# Fitting a Nanobody to a Lipoyl-Binding Domain

How does a binder grip a surface where charged side chains lie among small hydrophobic patches? Burying a charge costs hydration, which an opposite charge or hydrogen bond must repay, while a nonpolar patch needs a partner of matching shape. A lipoyl-binding domain-containing protein poses this problem to our binder, a nanobody. All structures and binding effects here are model predictions, and experiments might show otherwise.

Target sequence: MKLEGGQMELRDIKELMKVLKKEEMHEIKVRYGKVKLTIKNSEEPHVENIRTEIKAEKKEEQKIDTVKEEVVKSQNVGEIKLANLEKGMPVHKGMKLGKITTIGVETDVKSPVDGVLKEILVSDQAAVDFAKPLFIIEVL

Starting nanobody: QVQLVESGGGLVQAEGSLRLSCLVSGDLFSGYVMGWYRQAPGKQREFVARINDQGSKSYADSVRGRFTISKDNSKKTLYLQMGSLQPEDTAVYYCRLIAYDDYWGQGTQVTVSS

A model of the two together, with the target as the first chain:
Amino acid sequence: MKLEGGQMELRDIKELMKVLKKEEMHEIKVRYGKVKLTIKNSEEPHVENIRTEIKAEKKEEQKIDTVKEEVVKSQNVGEIKLANLEKGMPVHKGMKLGKITTIGVETDVKSPVDGVLKEILVSDQAAVDFAKPLFIIEVL
Amino acid sequence: QVQLVESGGGLVQAEGSLRLSCLVSGDLFSGYVMGWYRQAPGKQREFVARINDQGSKSYADSVRGRFTISKDNSKKTLYLQMGSLQPEDTAVYYCRLIAYDDYWGQGTQVTVSS
């Protein structure tokens, strides 16, 4: 792998991925500011590390990225109906925040954590698709 | 592919002001929730301010009345105007864009001296 001009191109990233898969145990250390990257190429969660040209070390990012917020995203395509919600209200794990109707089938949207409902990101009766952000919950 | 680049950090005296900018590259800017977070040494990253896709703004209690979040869609830039800065505002400030994926910038250091 060679880097010229201080820039990484898509083909350079592909070569790094090939080396990681071949060696399996190798670490790639890419410095961008204060970020160090460590990859084990056989694990499913590490696929996210190859989406960008610059990666951060997973262990450090997971601790730093554990903000006290959870973004609840839609798992379905459909129309959402919100429960009777107010910003700032307490929520608990499993509490129904709304439901999504997909061609006559309703699926509940539930809080995955205990916390406080900080944001409602969609309007009642809005169309939603997979992975659309719906709520932000501050985790206690 | 989306990248967020913060700028505008630096050293400032207490009671001073600073404006942070977050330039968003890529096609994701309008219609998404964006915000500012900060992380002081040894602490977890915490919410500072957020602006939703309708322009509605939210602030942490610790910054309400002192900080203002705004955005300029034509420049694809999110701003944080920080006034009445105090030493406890010292932190690395991060830009966040909440879309179908969650995007973070690299951070910009703000240091407030007493």

Numbering is sequential along each chain. Each design mutates the parent, meaning the best design so far.

## 1. Asn52 to Leu and Ser58 to Thr

In the binder's CDR2 loop, Asn52 has no steady target contact, and Ser58 hydrogen-bonds to target Glu119. What do leucine and threonine offer?

Prediction: The design ranks better and becomes the parent. Leu52 grazes target Leu121, while Thr58 hydrogen-bonds to both Glu119 and Lys87. Either the nonpolar contact or the added polar one could explain the gain.

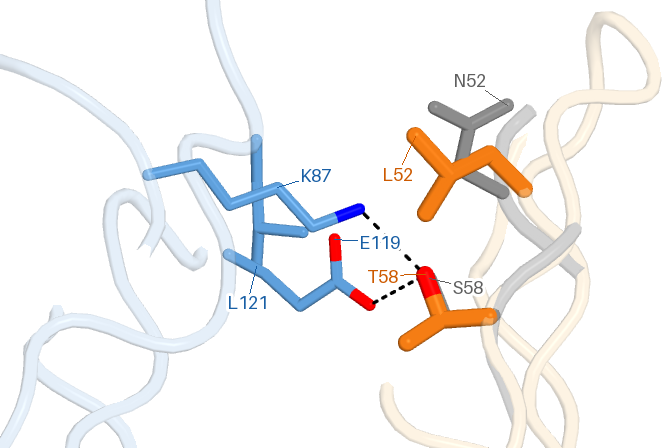
Asn52 to Leu and Ser58 to Thr near target Lys87, Glu119 and Leu121, with old side chains gray, new ones orange and target residues blue. Here and below, any dashes link polar atoms that lie close in one sampled model; the text follows the consensus of the predictions, so the two can differ.

## 2. Thr58 to Trp and Arg96 to Lys

Thr58 bonds to target Lys87 and Glu119, and Arg96 in CDR3 forms a salt bridge with target Glu69. Can a large ring and a different cation substitute?

Prediction: Binding is far less likely, by the model, and no reliable pose emerges. Tryptophan may crowd the site, or lysine may miss the geometry of arginine's bridge.

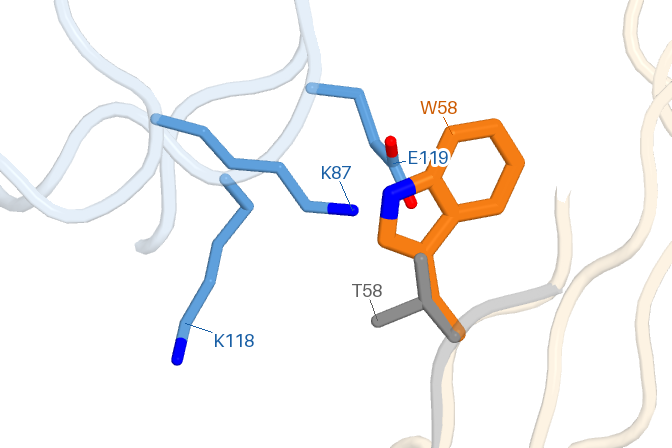
Thr58 to Trp with target Lys87, Lys118 and Glu119.

## 3. Ile98 to Val

Ile98 in CDR3 rests against target Val71 and Pro133. Does one carbon matter?

Prediction: The mutation is predicted to weaken binding. Valine reaches the same partners but probably fills the hydrophobic space less completely.

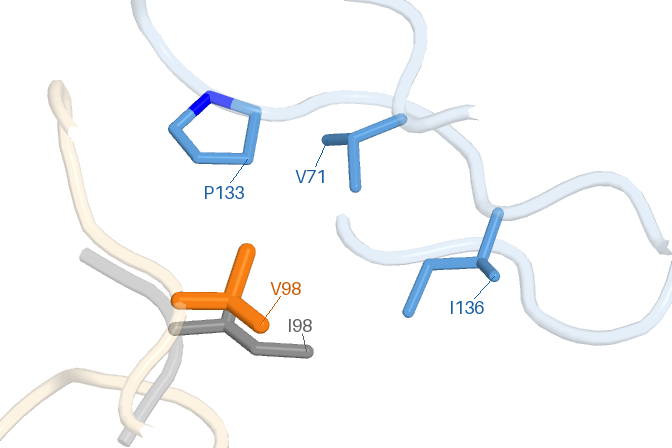
Ile98 to Val with target Val71, Pro133 and Ile136.

## 4. Phe29 to Pro and Lys57 to Ile

Neither Phe29 in CDR1 nor Lys57 in CDR2 steadily touches the target. What follows from changing them?

Prediction: This pair ranks better and is carried forward. Neither new residue engages the target, but Leu52 now packs against target Leu121. Proline's rigidity or isoleucine's branching may influence loop shape, though their effects cannot be separated.

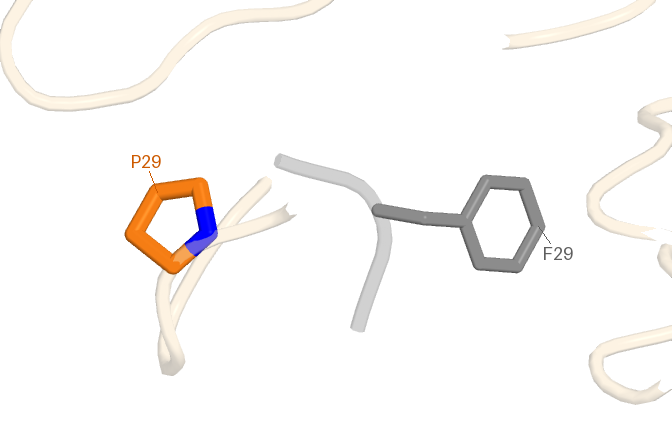
Phe29 to Pro, with no target residue close enough to draw.

## 5. Leu52 to Phe and Tyr100 to Phe

Leu52 contacts target Leu121. Tyr100 in CDR3 hydrogen-bonds to target Asp129, lies against Asp129, Ala131 and Lys132, and bonds through its backbone to Lys73. How does phenylalanine serve in both places?

Prediction: The design ranks far worse. Phe52 meets Glu119 and Leu121, and Thr58 gains packing on Glu119. Phe100 keeps the backbone bond and touches Phe130 and Ala131, but loses Asp129 and Lys132. Either ring could be responsible.

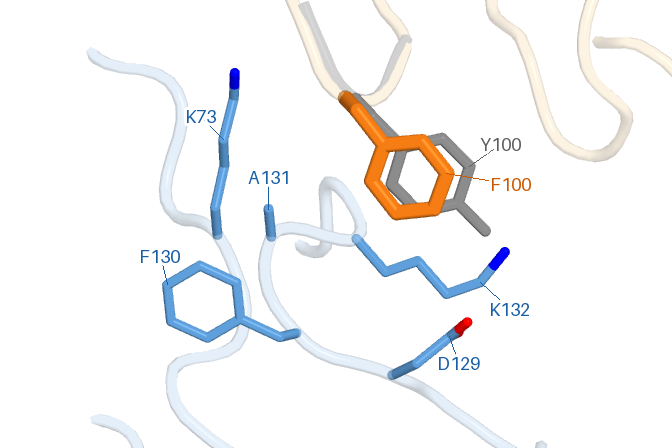
Tyr100 to Phe with target Lys73, Asp129, Phe130, Ala131 and Lys132.

## 6. Thr58 to Asn and Ile98 to Trp

Thr58 has polar partners in target Lys87 and Glu119, and Ile98 nonpolar ones in Val71 and Pro133. What if each keeps its character but changes shape?

Prediction: The model finds binding much less likely and cannot place the nanobody confidently. Tryptophan may overfill the patch, or asparagine may misplace its hydrogen bonds.

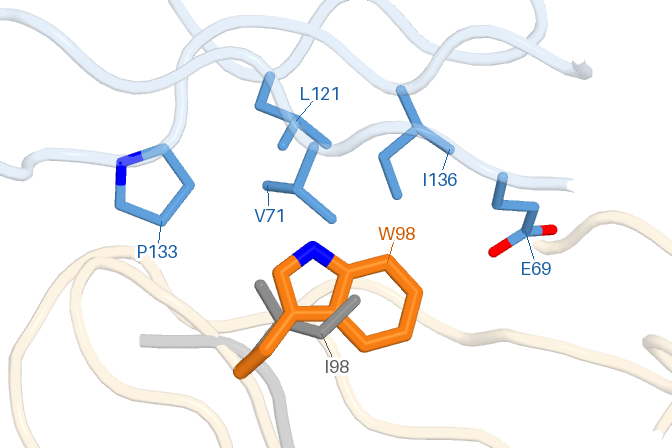
Ile98 to Trp with target Glu69, Val71, Leu121, Pro133 and Ile136.

## 7. Asp53 to Ala and Ala99 to Asn

Asp53 in CDR2 has no lasting target contact, while the backbone of Ala99 in CDR3 bonds to target Lys73. What happens on removing a charge and adding an amide?

Prediction: The ranking is about level, so the parent stays. Ala53 remains uninvolved, and Asn99 only brushes Lys73, Ala131 and Pro133. Binder Val33 loses its contact with target Leu121, at no evident net cost.

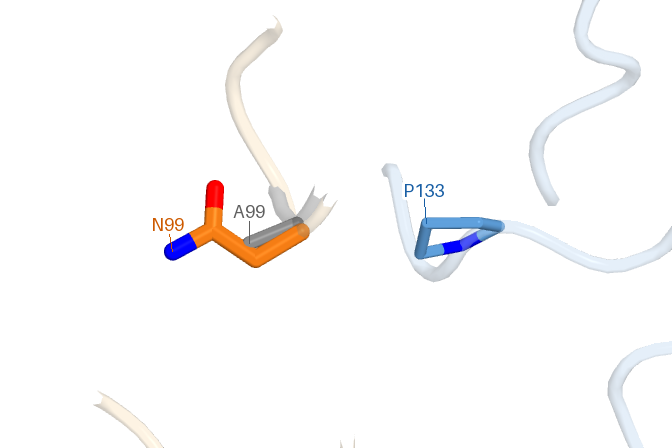
Ala99 to Asn beside target Pro133.

## 8. Ser56 to Trp and Asp102 to Tyr

Ser56 in CDR2 lacks a steady target partner, whereas Asp102 in CDR3 forms a salt bridge with target Lys73. How do aromatic side chains fare here?

Prediction: They are predicted to weaken binding greatly, leaving the pose uncertain. Tyrosine cannot supply aspartate's negative charge, a plausible cause, but Trp56 may also interfere.

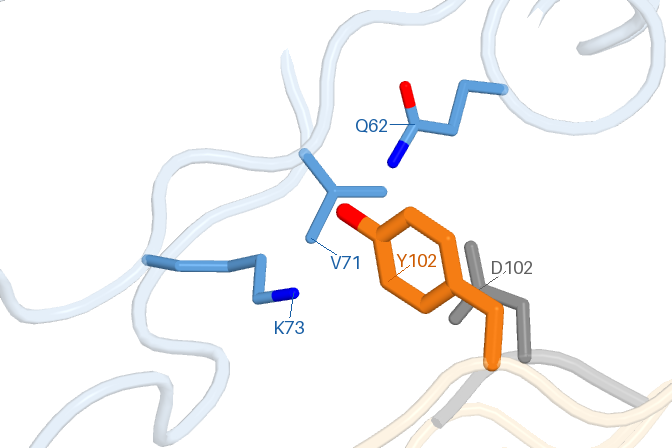
Asp102 to Tyr with target Gln62, Val71 and Lys73.

## 9. Ala99 to Asn

Ala99 holds target Lys73 through its backbone. What does asparagine do by itself?

Prediction: Modelled binding is essentially unchanged, and the mutation is not kept. Light contacts with Lys73, Ala131 and Pro133 again replace the bond. Comparison with design 7 suggests that Asp53 to Ala matters little too.

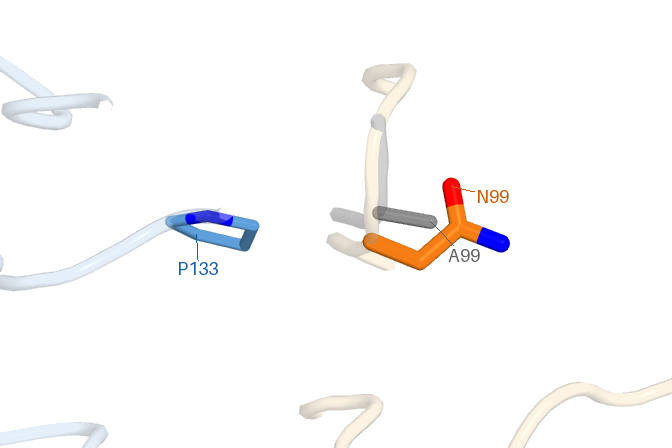
Ala99 to Asn next to target Pro133.

## 10. Tyr100 to Phe

Tyr100 bonds to target Asp129 and Lys73 and packs along Asp129, Ala131 and Lys132. What is its hydroxyl worth?

Prediction: Without it, the design ranks far worse. The pose shifts, and binder Gln39 gains a bond to the backbone of target Ile64. Phe100 retains the Lys73 bond and meets Phe130 and Ala131, but leaves Asp129 and Lys132. A wholly nonpolar ring seems ill suited to this charged loop, and could suffice to explain design 5.

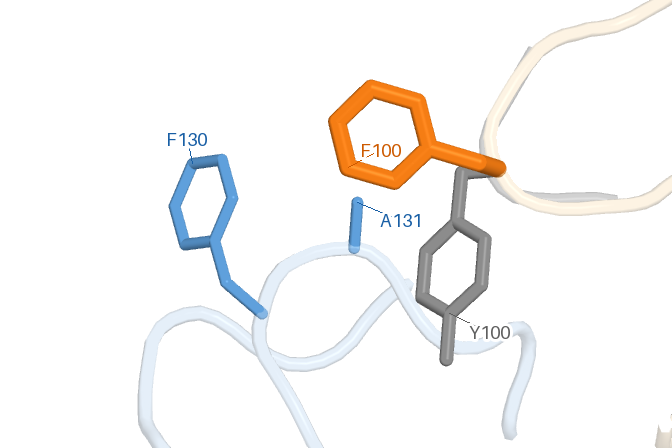
Tyr100 to Phe with target Phe130 and Ala131.

## 11. Thr58 to Tyr and Tyr100 to His

Thr58 hydrogen-bonds to target Lys87 and Glu119, and Tyr100 to Asp129. Can other polar side chains take over?

Prediction: This design is far less likely to bind, by the model, and has no dependable pose. Tyrosine may be too long at 58, or histidine poorly placed at 100.

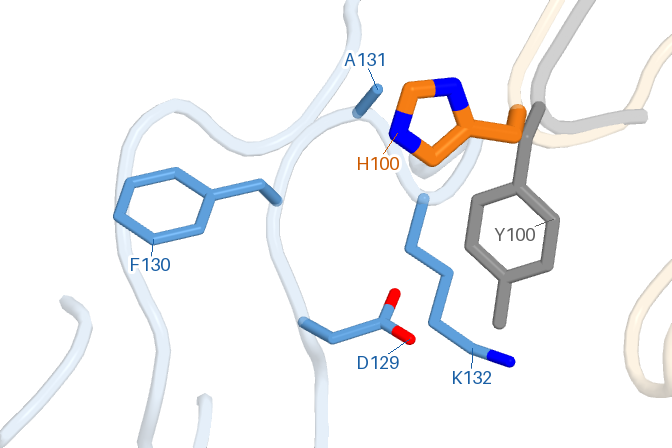
Tyr100 to His with target Asp129, Phe130, Ala131 and Lys132.

## 12. Thr58 to His and Ile98 to Trp

Thr58 faces target Lys87 and Glu119, while Ile98 covers Val71 and Pro133. How do rings compare with these branched side chains?

Prediction: The ranking falls sharply, with no convincing pose. Sharing Trp98 with design 6 casts suspicion on its bulk, but both designs also replace Thr58.

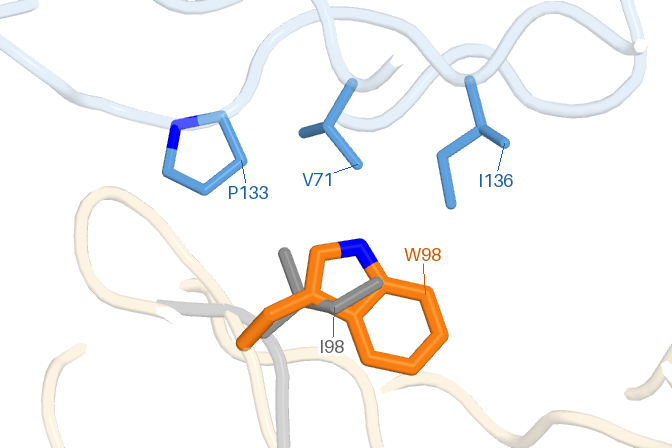
Ile98 to Trp with target Val71, Pro133 and Ile136.

## 13. Gln54 to Asn

Gln54 in CDR2 makes no persistent target contact. Does a shorter amide change anything?

Prediction: It ranks about the same, and the parent stands. Asn54 also finds no partner, so length probably matters little here.

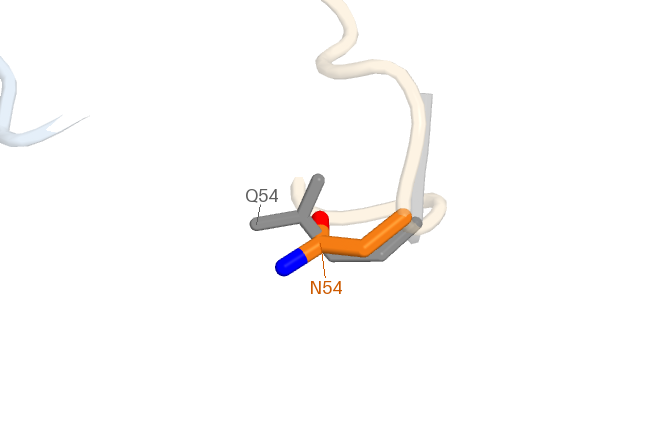
Gln54 to Asn, with no target residue near enough to show.

## 14. Leu52 to Tyr

Leu52 sits against target Leu121. What about a ring that can also hydrogen-bond?

Prediction: Tyrosine is predicted to weaken binding substantially. Yet it keeps the Leu121 contact and bonds to Glu119 and the backbone of Ile120, so the contacts do not explain the loss. Perhaps fitting the ring costs more than those bonds repay.

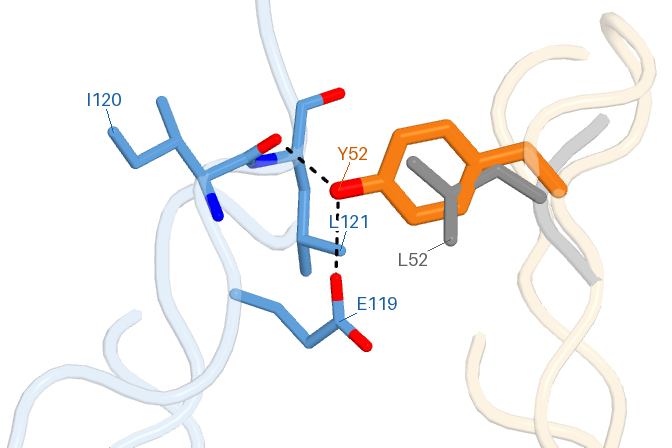
Leu52 to Tyr with target Glu119, Ile120 and Leu121.

## 15. Ile98 to Val and Tyr100 to Trp

Ile98 touches target Val71 and Pro133, and Tyr100 lies along Asp129, Ala131 and Lys132. What if one shrinks as the other grows?

Prediction: The combination ranks far worse, and the model settles on no trustworthy pose. Valine alone is unfavorable in design 3, and tryptophan's bulk probably adds to the damage.

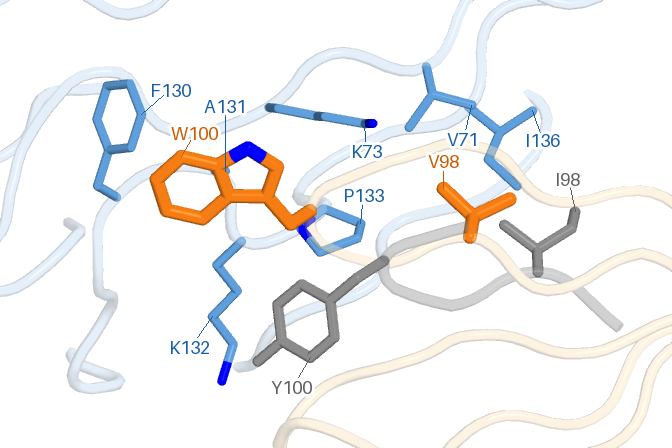
Ile98 to Val and Tyr100 to Trp with target Val71, Lys73, Phe130, Ala131, Lys132, Pro133 and Ile136.

## 16. Tyr100 to Asn and Asp102 to Glu

Tyr100 bonds to target Asp129 and Lys73, and Asp102 pairs with Lys73. Where do a small amide and a longer acid leave us?

Prediction: Binding is about as likely as before, by the model, so the parent remains. Asn100 keeps the backbone bond and Ala131 contact but loses Asp129 and Lys132. Ala99 loses its Lys73 bond. Glu102 preserves the salt bridge and adds packing against Val71 and Lys73. That may compensate, or a small polar residue may suit position 100 better than phenylalanine. Either way, the Asp129 bond appears dispensable in this combination.

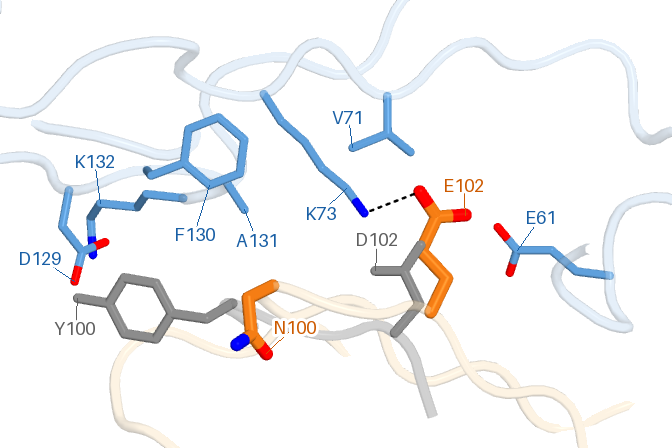
Tyr100 to Asn and Asp102 to Glu with target Val71, Lys73, Asp129, Phe130, Ala131 and Lys132.

## 17. Met34 to Leu

Met34 in CDR1 has no steady contact with the target. What does leucine do in its place?

Prediction: The mutation is predicted to strengthen binding and is kept. Leu34 makes no steady contact either, so any explanation is indirect. This position usually points into a nanobody's core, where leucine might steady the loops.

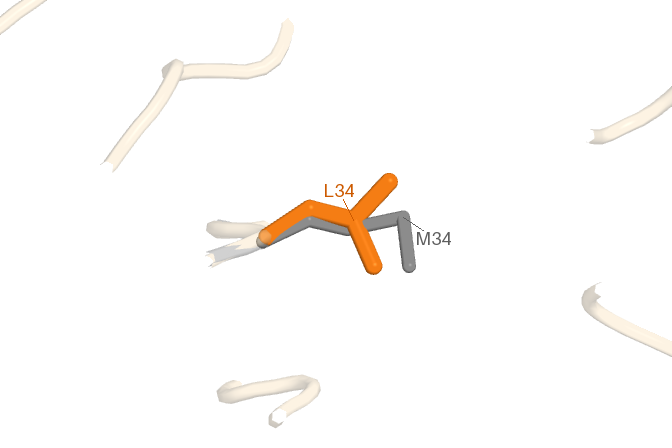
Met34 to Leu, with no target residue within drawing range.

## What this target wants

Design 17 is the overall best, carrying Pro29, Leu34, Leu52, Ile57 and Thr58. It ranks far above the start, with a confidently predicted interface.

Final nanobody: QVQLVESGGGLVQAEGSLRLSCLVSGDLPSGYVLGWYRQAPGKQREFVARILDQGSITYADSVRGRFTISKDNSKKTLYLQMGSLQPEDTAVYYCRLIAYDDYWGQGTQVTVSS

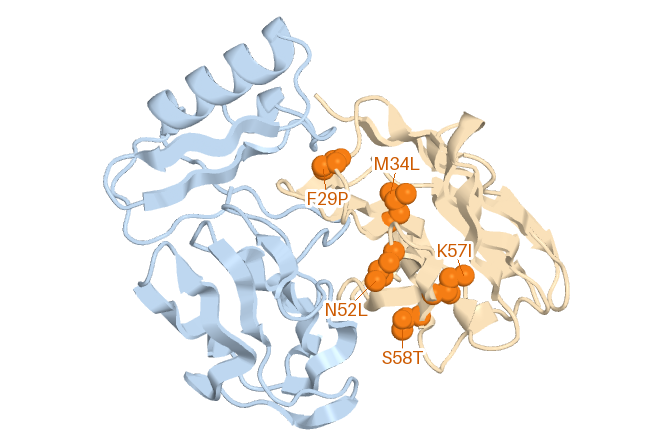
The final complex, with the target pale blue, the binder pale orange and side chains that differ from the start as orange spheres.

The predictions favor complementary charges. Binder Arg50 bridges target Glu69 and Glu119, Arg96 bridges Glu69, and an acid at 102 meets Lys73. Small, polar Thr58 bonds to Glu119. In the framework, never mutated here, Tyr37 bonds to Glu69 and joins Arg45 and Trp104 against target Val67, while Gln44 rests on Lys68.

On the hydrophobic patches, the model prefers fitted aliphatic side chains: Ile98 against target Val71 and Pro133, and Leu52 alongside Val33 against Leu121. The backbones of binder residues 99 and 100 hold Lys73, and Tyr100 suits the loop from Asp129 to Lys132, although asparagine is tolerated together with Glu102. Away from the contacts, Leu34 and the Pro29 and Ile57 pair are favored.

The predictions argue against Tyr52, Val98 and Phe100, each unfavorable alone. Larger residues at 58, tryptophan at 98, other rings at 100, lysine at 96 and loss of the acid at 102 also look risky, though each appears only alongside another mutation.